Designing a nanobody against an Rrf2 family regulator

A glutamine sits in a loop of the target, an Rrf2 family transcriptional regulator from a Bacteroidota bacterium. Its amide can both donate and accept hydrogen bonds, and several side chains of the starting nanobody gathered around it.

The target sequence: MRLSKTSEYALRVLSFMINSDMQVFSAKYLIETLGVPDKYLRKLMTDLSKNGFIRSMQGRDGGYTFAKNANKIYISQVIEAVEGMDRYKGCIMGFGECSDDNPCSLHENYAPIKDQLINFLSTTAISELKSTNVLKF

The starting nanobody: QVQLVESGGGLVRPGGSLRLSCAASGSDSIFNLMGWYRQAPGKQRELVARIWDDGDPNYADSVKGRFTISRDNAKNAVYLQMNSLKPEDTAVYYCNALLFPDDVSEYWGQGTQVTVSS

The two are predicted to dock like this:
């Protein structure tokens, strides 16, 4: 299972911000430090801002900061903000959404695994990414 | 003009306590986030503790269990109770505040010295 590049970058940027002693982070600083392409950074920060996770500061010395405590922001909320959760609710066979009312051939064996993944993403705050190596290694 | 003024710093022995205060003036709005940063000589400024306008705090791992941050929204003030002080806590402590009108406005105090030494 694989996150989109936008979700991957979103989590990497947020993890870096959580592990930093800084409060306000410029776009230039984030791009240069993390190697995130400018267009991905601006898109993900726009999406996170619309969802109330990030605020921006205007001006030449502007930047980004958390809009709420990171211990109240969950991984599933970040994914929802930047791409949506639909790919994690789908059938392992790729037939769209499987459910108990519309099962595919693998639904009974896969559904518990999918539910555990969704639960993990929904109960894990991004503050738990502290001490994660956020450099591209 | 928004101004942040720190007080309560000083010299204290290891194991002692200090209480830092920071009062804001020049703003009718409650700050969305207030906090304390510190900078030891030759080191980068680092977060100590911060507290959101709903009273929810964050602490650096190095101070958890020893320091307690609090705020008084009516006075636009933030406090840091520092207990069980160690020589490693020696630094200039800076008050910081964020205000979210349309964009973030960030304010810093001038700093207060805390020295923990025998």
């Amino acid at each position: 299972m694989r996150l989109s590049k936008t979700s991957e970058y979103a989590l990497r940027v947020l993890s870096f911000m959580i592990n930093s002693d800084m409060q306000v982070f410029s776009a230039k600083y984030l791009i240069e430090t993390l190697g995130v392409p400018d267009k991905y950074l601006r898109k993900l920060m726009t999406d996170l801002s619309k969802n109330g996770f990030i605020r921006s500061m205007q001006g030449r010395d502007g930047g980004y900061t958390f809009a709420k405590n990171a211990n109240k922001i969950y991984i599933s909320q970040v994914i929802e903000a930047v791409e949506g959760m639909d790919r994690y609710k789908g059938c392992i066979m790729g037939f769209g959404e499987c459910s108990d009312d519309n099962p595919c051939s693998l639904h009974e064996n896969y559904a518990p695994i999918k539910d555990q993944l969704i639960n993990f993403l929904s109960t894990t705050a991004i503050s738990e990414l502290k001490s994660t190596n956020v450099l591209k290694f | 003009q928004v101004q942040l003024v720190e007080s309560g710093g000083g010299l204290v022995r290891p194991g002692g306590s200090l209480r830092l205060s920071c009062a804001a003036s020049g703003s009718d709005s409650i700050f969305n986030l207030m906090g304390w940063y510190r900078q030891a000589p030759g080191k980068q400024r680092e977060l100590v503790a911060r507290i959101w306008d709903d009273g929810d705090p964050n602490y650096a791992d190095s101070v958890k269990g020893r320091f307690t941050i609090s705020r008084d929204n009516a006075k636009n003030a933030v406090y840091l109770q520092m207990n069980s002080l160690k020589p490693e806590d020696t630094a200039v402590y800076y008050c910081n505040a964020l205000l979210f009108p349309d964009d973030v406005s960030e304010y810093w105090g001038q700093g207060t010295q805390v020295t923990v030494s025998s």

Every structure here, and every gain, loss or tie in affinity, came from computation rather than measurement. Residues are numbered sequentially along each chain, without an antibody numbering scheme.

That glutamine was target Q23, initially met by the nanobody's Y37, R50, N96 and L98. Nearby, CDR2 lay along the target's F66 to K72 stretch, while CDR3 covered the strand residues R55, M57 and T65. A script chose the swaps, all in the nanobody, and applied each set to the best design so far, the incumbent.

Variant 1. W52->F + F100->L + V104->I sharply decreased predicted affinity. In CDR2, W52 had lain against target F66, A67, K68 and N69. In CDR3, F100 had covered target R55, T65 and A67, with V104 beside it. Shrinking two aromatics may have sacrificed packing, but the variant had no reliable pose in which to check.

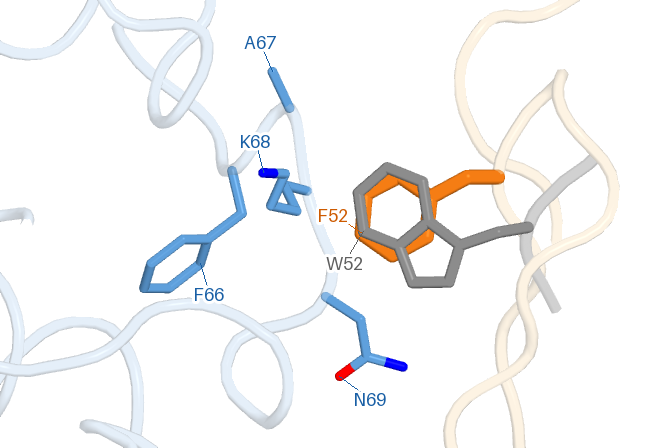
W52->F beside target F66, A67, K68 and N69, with the old side chain gray, the new one orange and target residues blue. Only one of the repeated predictions is pictured each time, with dashes for its possible hydrogen bonds; the text follows the consensus of the predictions, so the two can differ.

Variant 2. D56->G + F100->L was predicted to destabilize the complex severely, and its placement was uncertain. D56, in CDR2, had hydrogen-bonded to target N69 and formed a salt bridge with K72. Glycine has no side chain for either job, though the second swap also removed a ring, so the loss could have come from either.

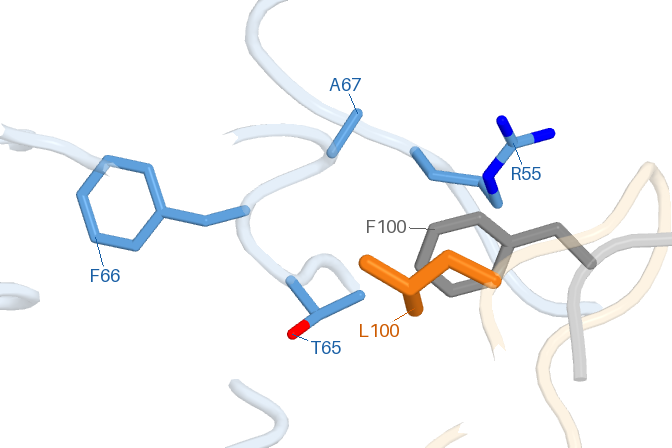
F100->L near target R55, T65, F66 and A67.

Variant 3. With D28->S + L33->T + D56->S, predicted affinity rose. S56 kept the hydrogen bond to target N69 and gave up the salt bridge. In CDR1, position 28 still made no lasting contact, and 33 still only grazed target Q23. Elsewhere, Y37 gained a hydrogen bond to the target's D21 backbone, E106 gained one to Q23, and R50 packed against Q23. No swap could be credited alone, and all three entered the incumbent.

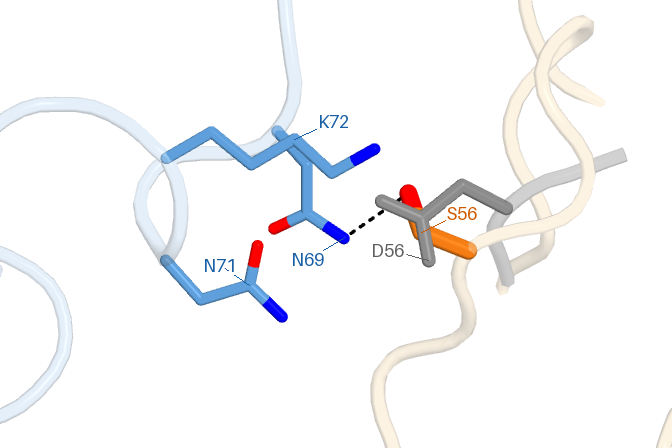
D56->S with target N69, N71 and K72.

Variant 4. Predicted affinity fell steeply for R50->N + D54->E + V104->Y, and no dependable pose emerged. Asparagine may have been too short to replace R50, in CDR2, at target Q23. Glutamate kept the charge that D54 had paired with target K72 but lengthened its reach, while tyrosine added bulk where valine had met target M57 and T65.

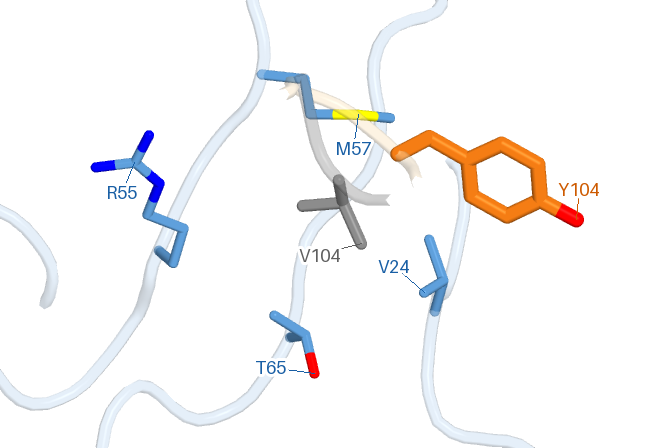
V104->Y laid onto the incumbent's pose, near target V24, R55, M57 and T65.

Variant 5. N96->Y + L98->M left predicted affinity about unchanged. These CDR3 swaps replaced N96's hydrogen bond to target Q23 with tyrosine packing, and shifted residue 98 from target Q23 to T65. E106 also traded its bond to Q23 for contact with target V24. New packing plausibly offset the lost hydrogen bonds, and the incumbent stayed.

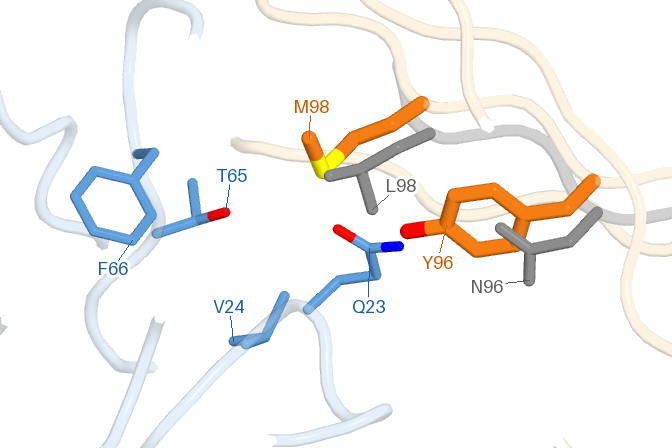
N96->Y + L98->M among target Q23, V24, T65 and F66.

Variant 6. P57->T + L98->K was expected to reduce affinity greatly. P57, in CDR2, had only brushed target N69 and N71, although proline can help set a loop's shape. L98 had rested on target Q23, where a lysine's charge might be costly to bury. Without a trustworthy model of the complex, both explanations remained guesses.

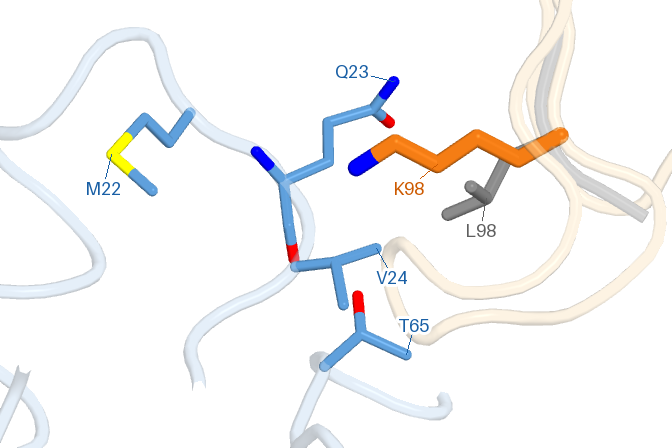
L98->K placed on the incumbent's pose, beside target M22, Q23, V24 and T65.

Variant 7. For W52->Y + S56->I + P57->T, predicted affinity was far lower, and the binding position was unresolved. All three swaps fell in CDR2. Tyrosine offered a smaller ring to the target's F66 to N69 stretch, isoleucine could not make serine's side-chain hydrogen bond to target N69, and losing proline may have loosened the loop.

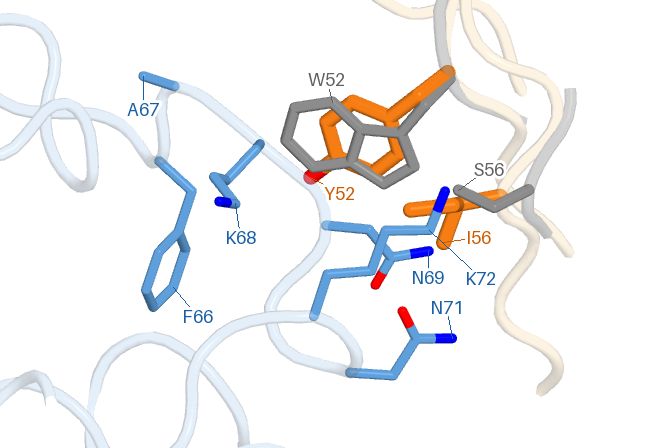
W52->Y + S56->I beside target F66, A67, K68, N69, N71 and K72.

Variant 8. F100->W + V104->H increased predicted affinity. W100 kept contact with target R55 and A67 but left T65, and H104 held no steady contact where valine had touched target M57 and T65. L98 now reached both of those residues, and R50 gained a hydrogen bond to the target's D21 backbone. These gains may have outweighed the losses, which included W52's contact with target A67 and P101's backbone bond to target R55. Both swaps were carried forward.

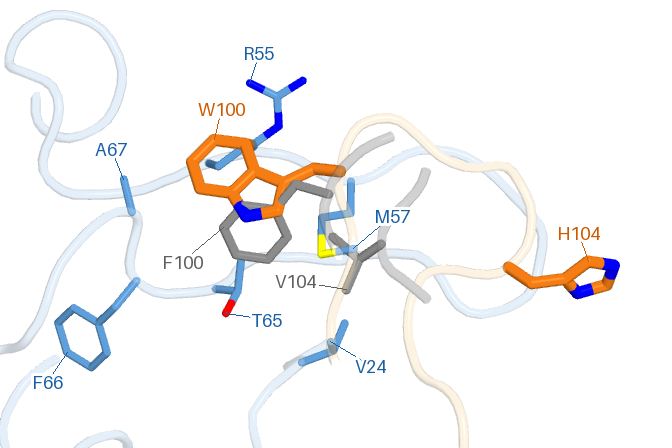
F100->W + V104->H near target V24, R55, M57, T65, F66 and A67.

Variant 9. A large decrease in predicted affinity followed T33->S + P57->Y + S105->K. By now T33 hydrogen-bonded to target Q23, and S105, in CDR3, lay against target M57. Serine kept the hydroxyl at 33, so the bulk at 57 or the charge at 105 seemed likelier causes, though the pose was too uncertain to tell.

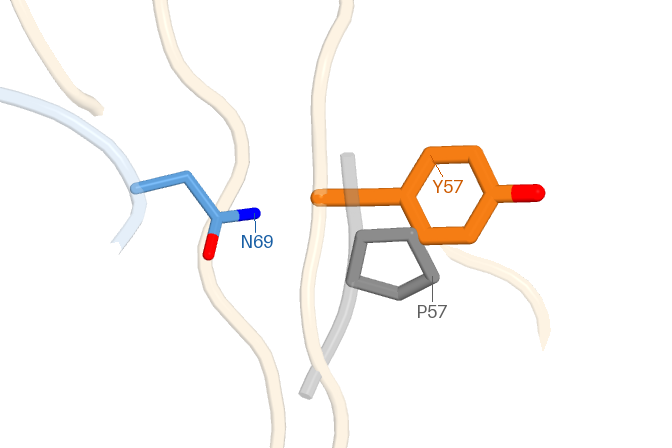
P57->Y next to target N69.

Variant 10. R50->L + N96->G was predicted to destabilize the complex heavily and could not be placed with confidence. R50 had hydrogen-bonded to both target Q23 and the D21 backbone, and N96 to Q23. Neither leucine nor glycine has a polar side chain, so the pair probably stripped away much of the network around this loop.

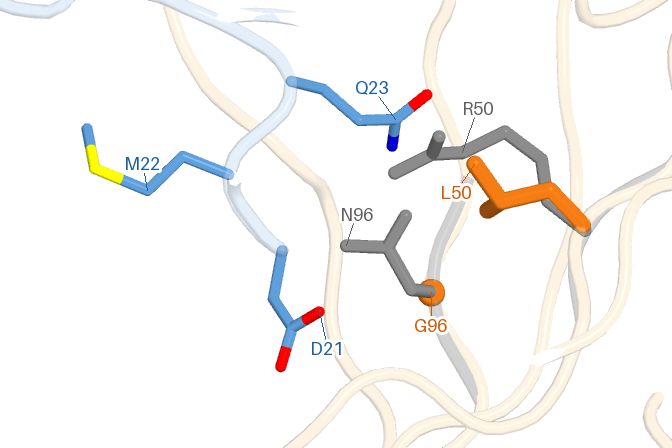
R50->L + N96->G overlaid on the incumbent's pose, by target D21, M22 and Q23.

Variant 11. L98->W made predicted affinity fall drastically. Leucine had nestled among target Q23, M57 and T65, linking the glutamine loop to the strands. No credible pose remained, but this lone swap tied the loss to position 98. The space there was probably too tight for a rigid double ring.

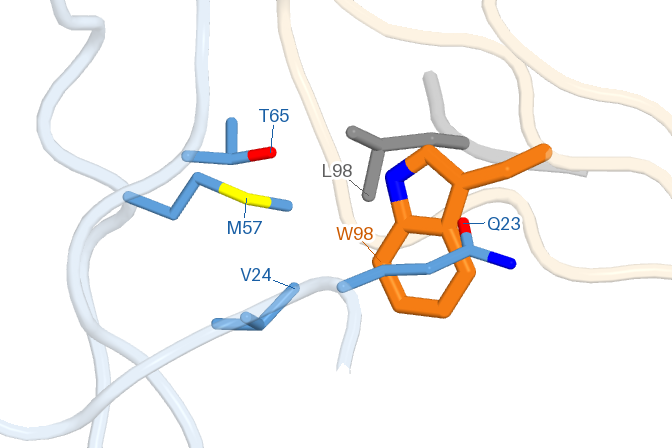
L98->W among target Q23, V24, M57 and T65.

Variant 12. With D54->N + L98->F, predicted affinity was much lower and the model did not settle on a pose. Asparagine removed the charge behind D54's salt bridge to target K72. Phenylalanine put a ring into leucine's place among target Q23, M57 and T65, perhaps crowding it as tryptophan may have done.

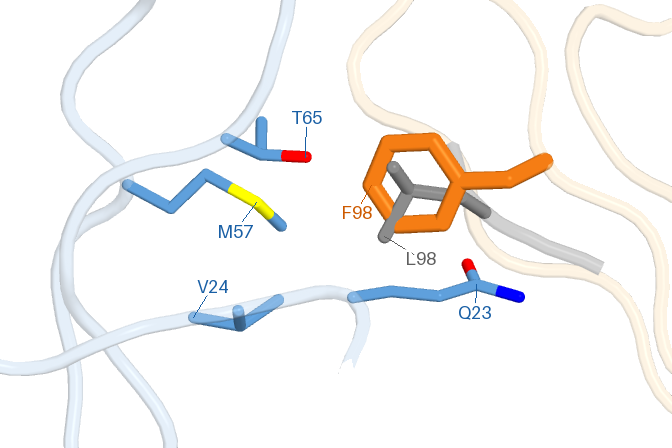
L98->F facing target Q23, V24, M57 and T65.

Variant 13. S56->D + W100->L decreased predicted affinity. D56 kept the hydrogen bond to target N69 and recovered the salt bridge to K72, also packing against it. L100 touched target R55, M57 and T65 but lost A67. The restored charge pair was not enough, perhaps because exposed salt bridges often add little, or because leucine lacks a flat ring to lay against arginine.

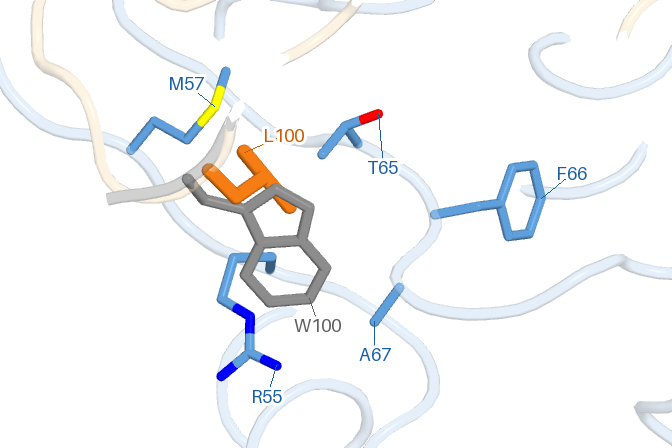
W100->L near target R55, M57, T65, F66 and A67.

Variant 14. S56->A + L98->M was expected to reduce affinity substantially, and gave no convincing pose. Alanine lacked the hydroxyl that had bonded to target N69. Methionine had been tolerated in variant 5, which cast suspicion on alanine. However, that was alongside Y96 and before L98 had gained its contacts with target M57 and T65.

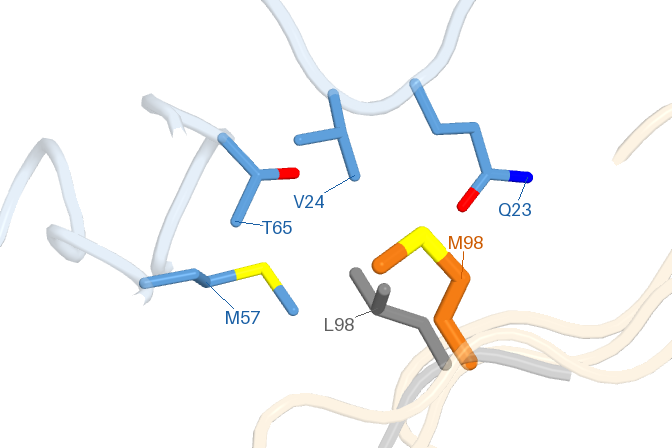
L98->M with target Q23, V24, M57 and T65.

Variant 15. Predicted affinity rose with P101->N. Neither proline nor asparagine at this CDR3 position kept a steady contact with the target, so direct contacts did not explain the gain. A freer backbone might have helped neighboring residues settle. This variant became the incumbent.

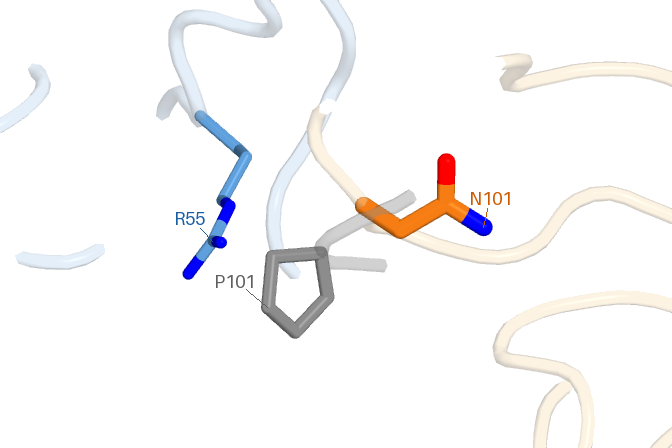
P101->N near target R55.

Variant 16. D54->S + S56->G + L98->D sent predicted affinity far lower, leaving the arrangement of the complex in doubt. The swaps removed the side chains that had paired with target K72 and N69, and put a negative charge into leucine's snug place among target Q23, M57 and T65. Any of these could have contributed.

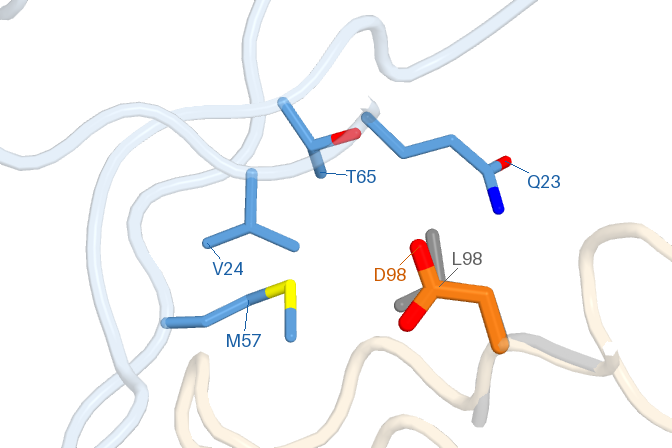
L98->D superimposed on the incumbent's pose, amid target Q23, V24, M57 and T65.

The best design was variant 15, which carried D28->S + L33->T + D56->S + F100->W + P101->N + V104->H. Its predicted affinity was far higher than that of the starting nanobody, although its modelled interface was only moderately confident. In that model, H104 hydrogen-bonded to target D61, and W100 also reached target M57.

The final sequence: QVQLVESGGGLVRPGGSLRLSCAASGSSSIFNTMGWYRQAPGKQRELVARIWDDGSPNYADSVKGRFTISRDNAKNAVYLQMNSLKPEDTAVYYCNALLWNDDHSEYWGQGTQVTVSS

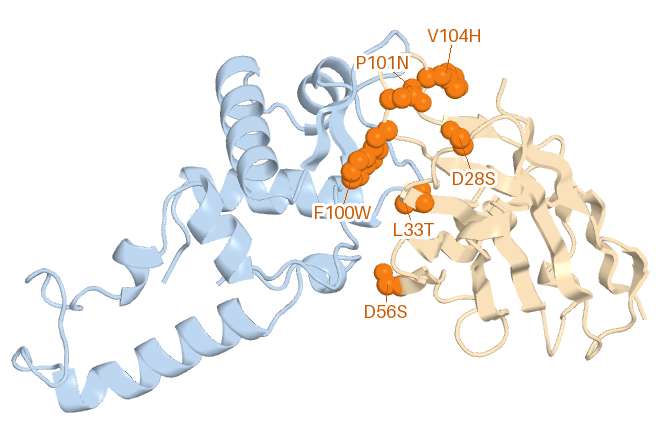
The final complex, with the target pale blue, the nanobody pale orange and the side chains that differ from the start as orange spheres.

What does this target want from a binder? The predictions favor polar partners around target Q23, supplied by the nanobody's T33, R50, N96 and E106, with Y37 and R50 bonding to the target's D21 backbone. They favor a medium-sized aliphatic side chain at 98, ideally leucine, between target Q23, M57 and T65, and a broad aromatic at 100 against target R55. Asparagine was preferred over proline at 101.

In CDR2, the favored design placed W52 along target F66, K68 and N69, used small hydrogen-bonding side chains at 56 and 58 for target N69, and paired D54 with target K72. The predictions argue against tryptophan at 98 most directly. With less certainty, because these swaps came in groups, they also discourage charge or phenylalanine at 98, leucine at 100, a side chain unable to hydrogen-bond at 56, and replacing R50, W52, D54 or P57.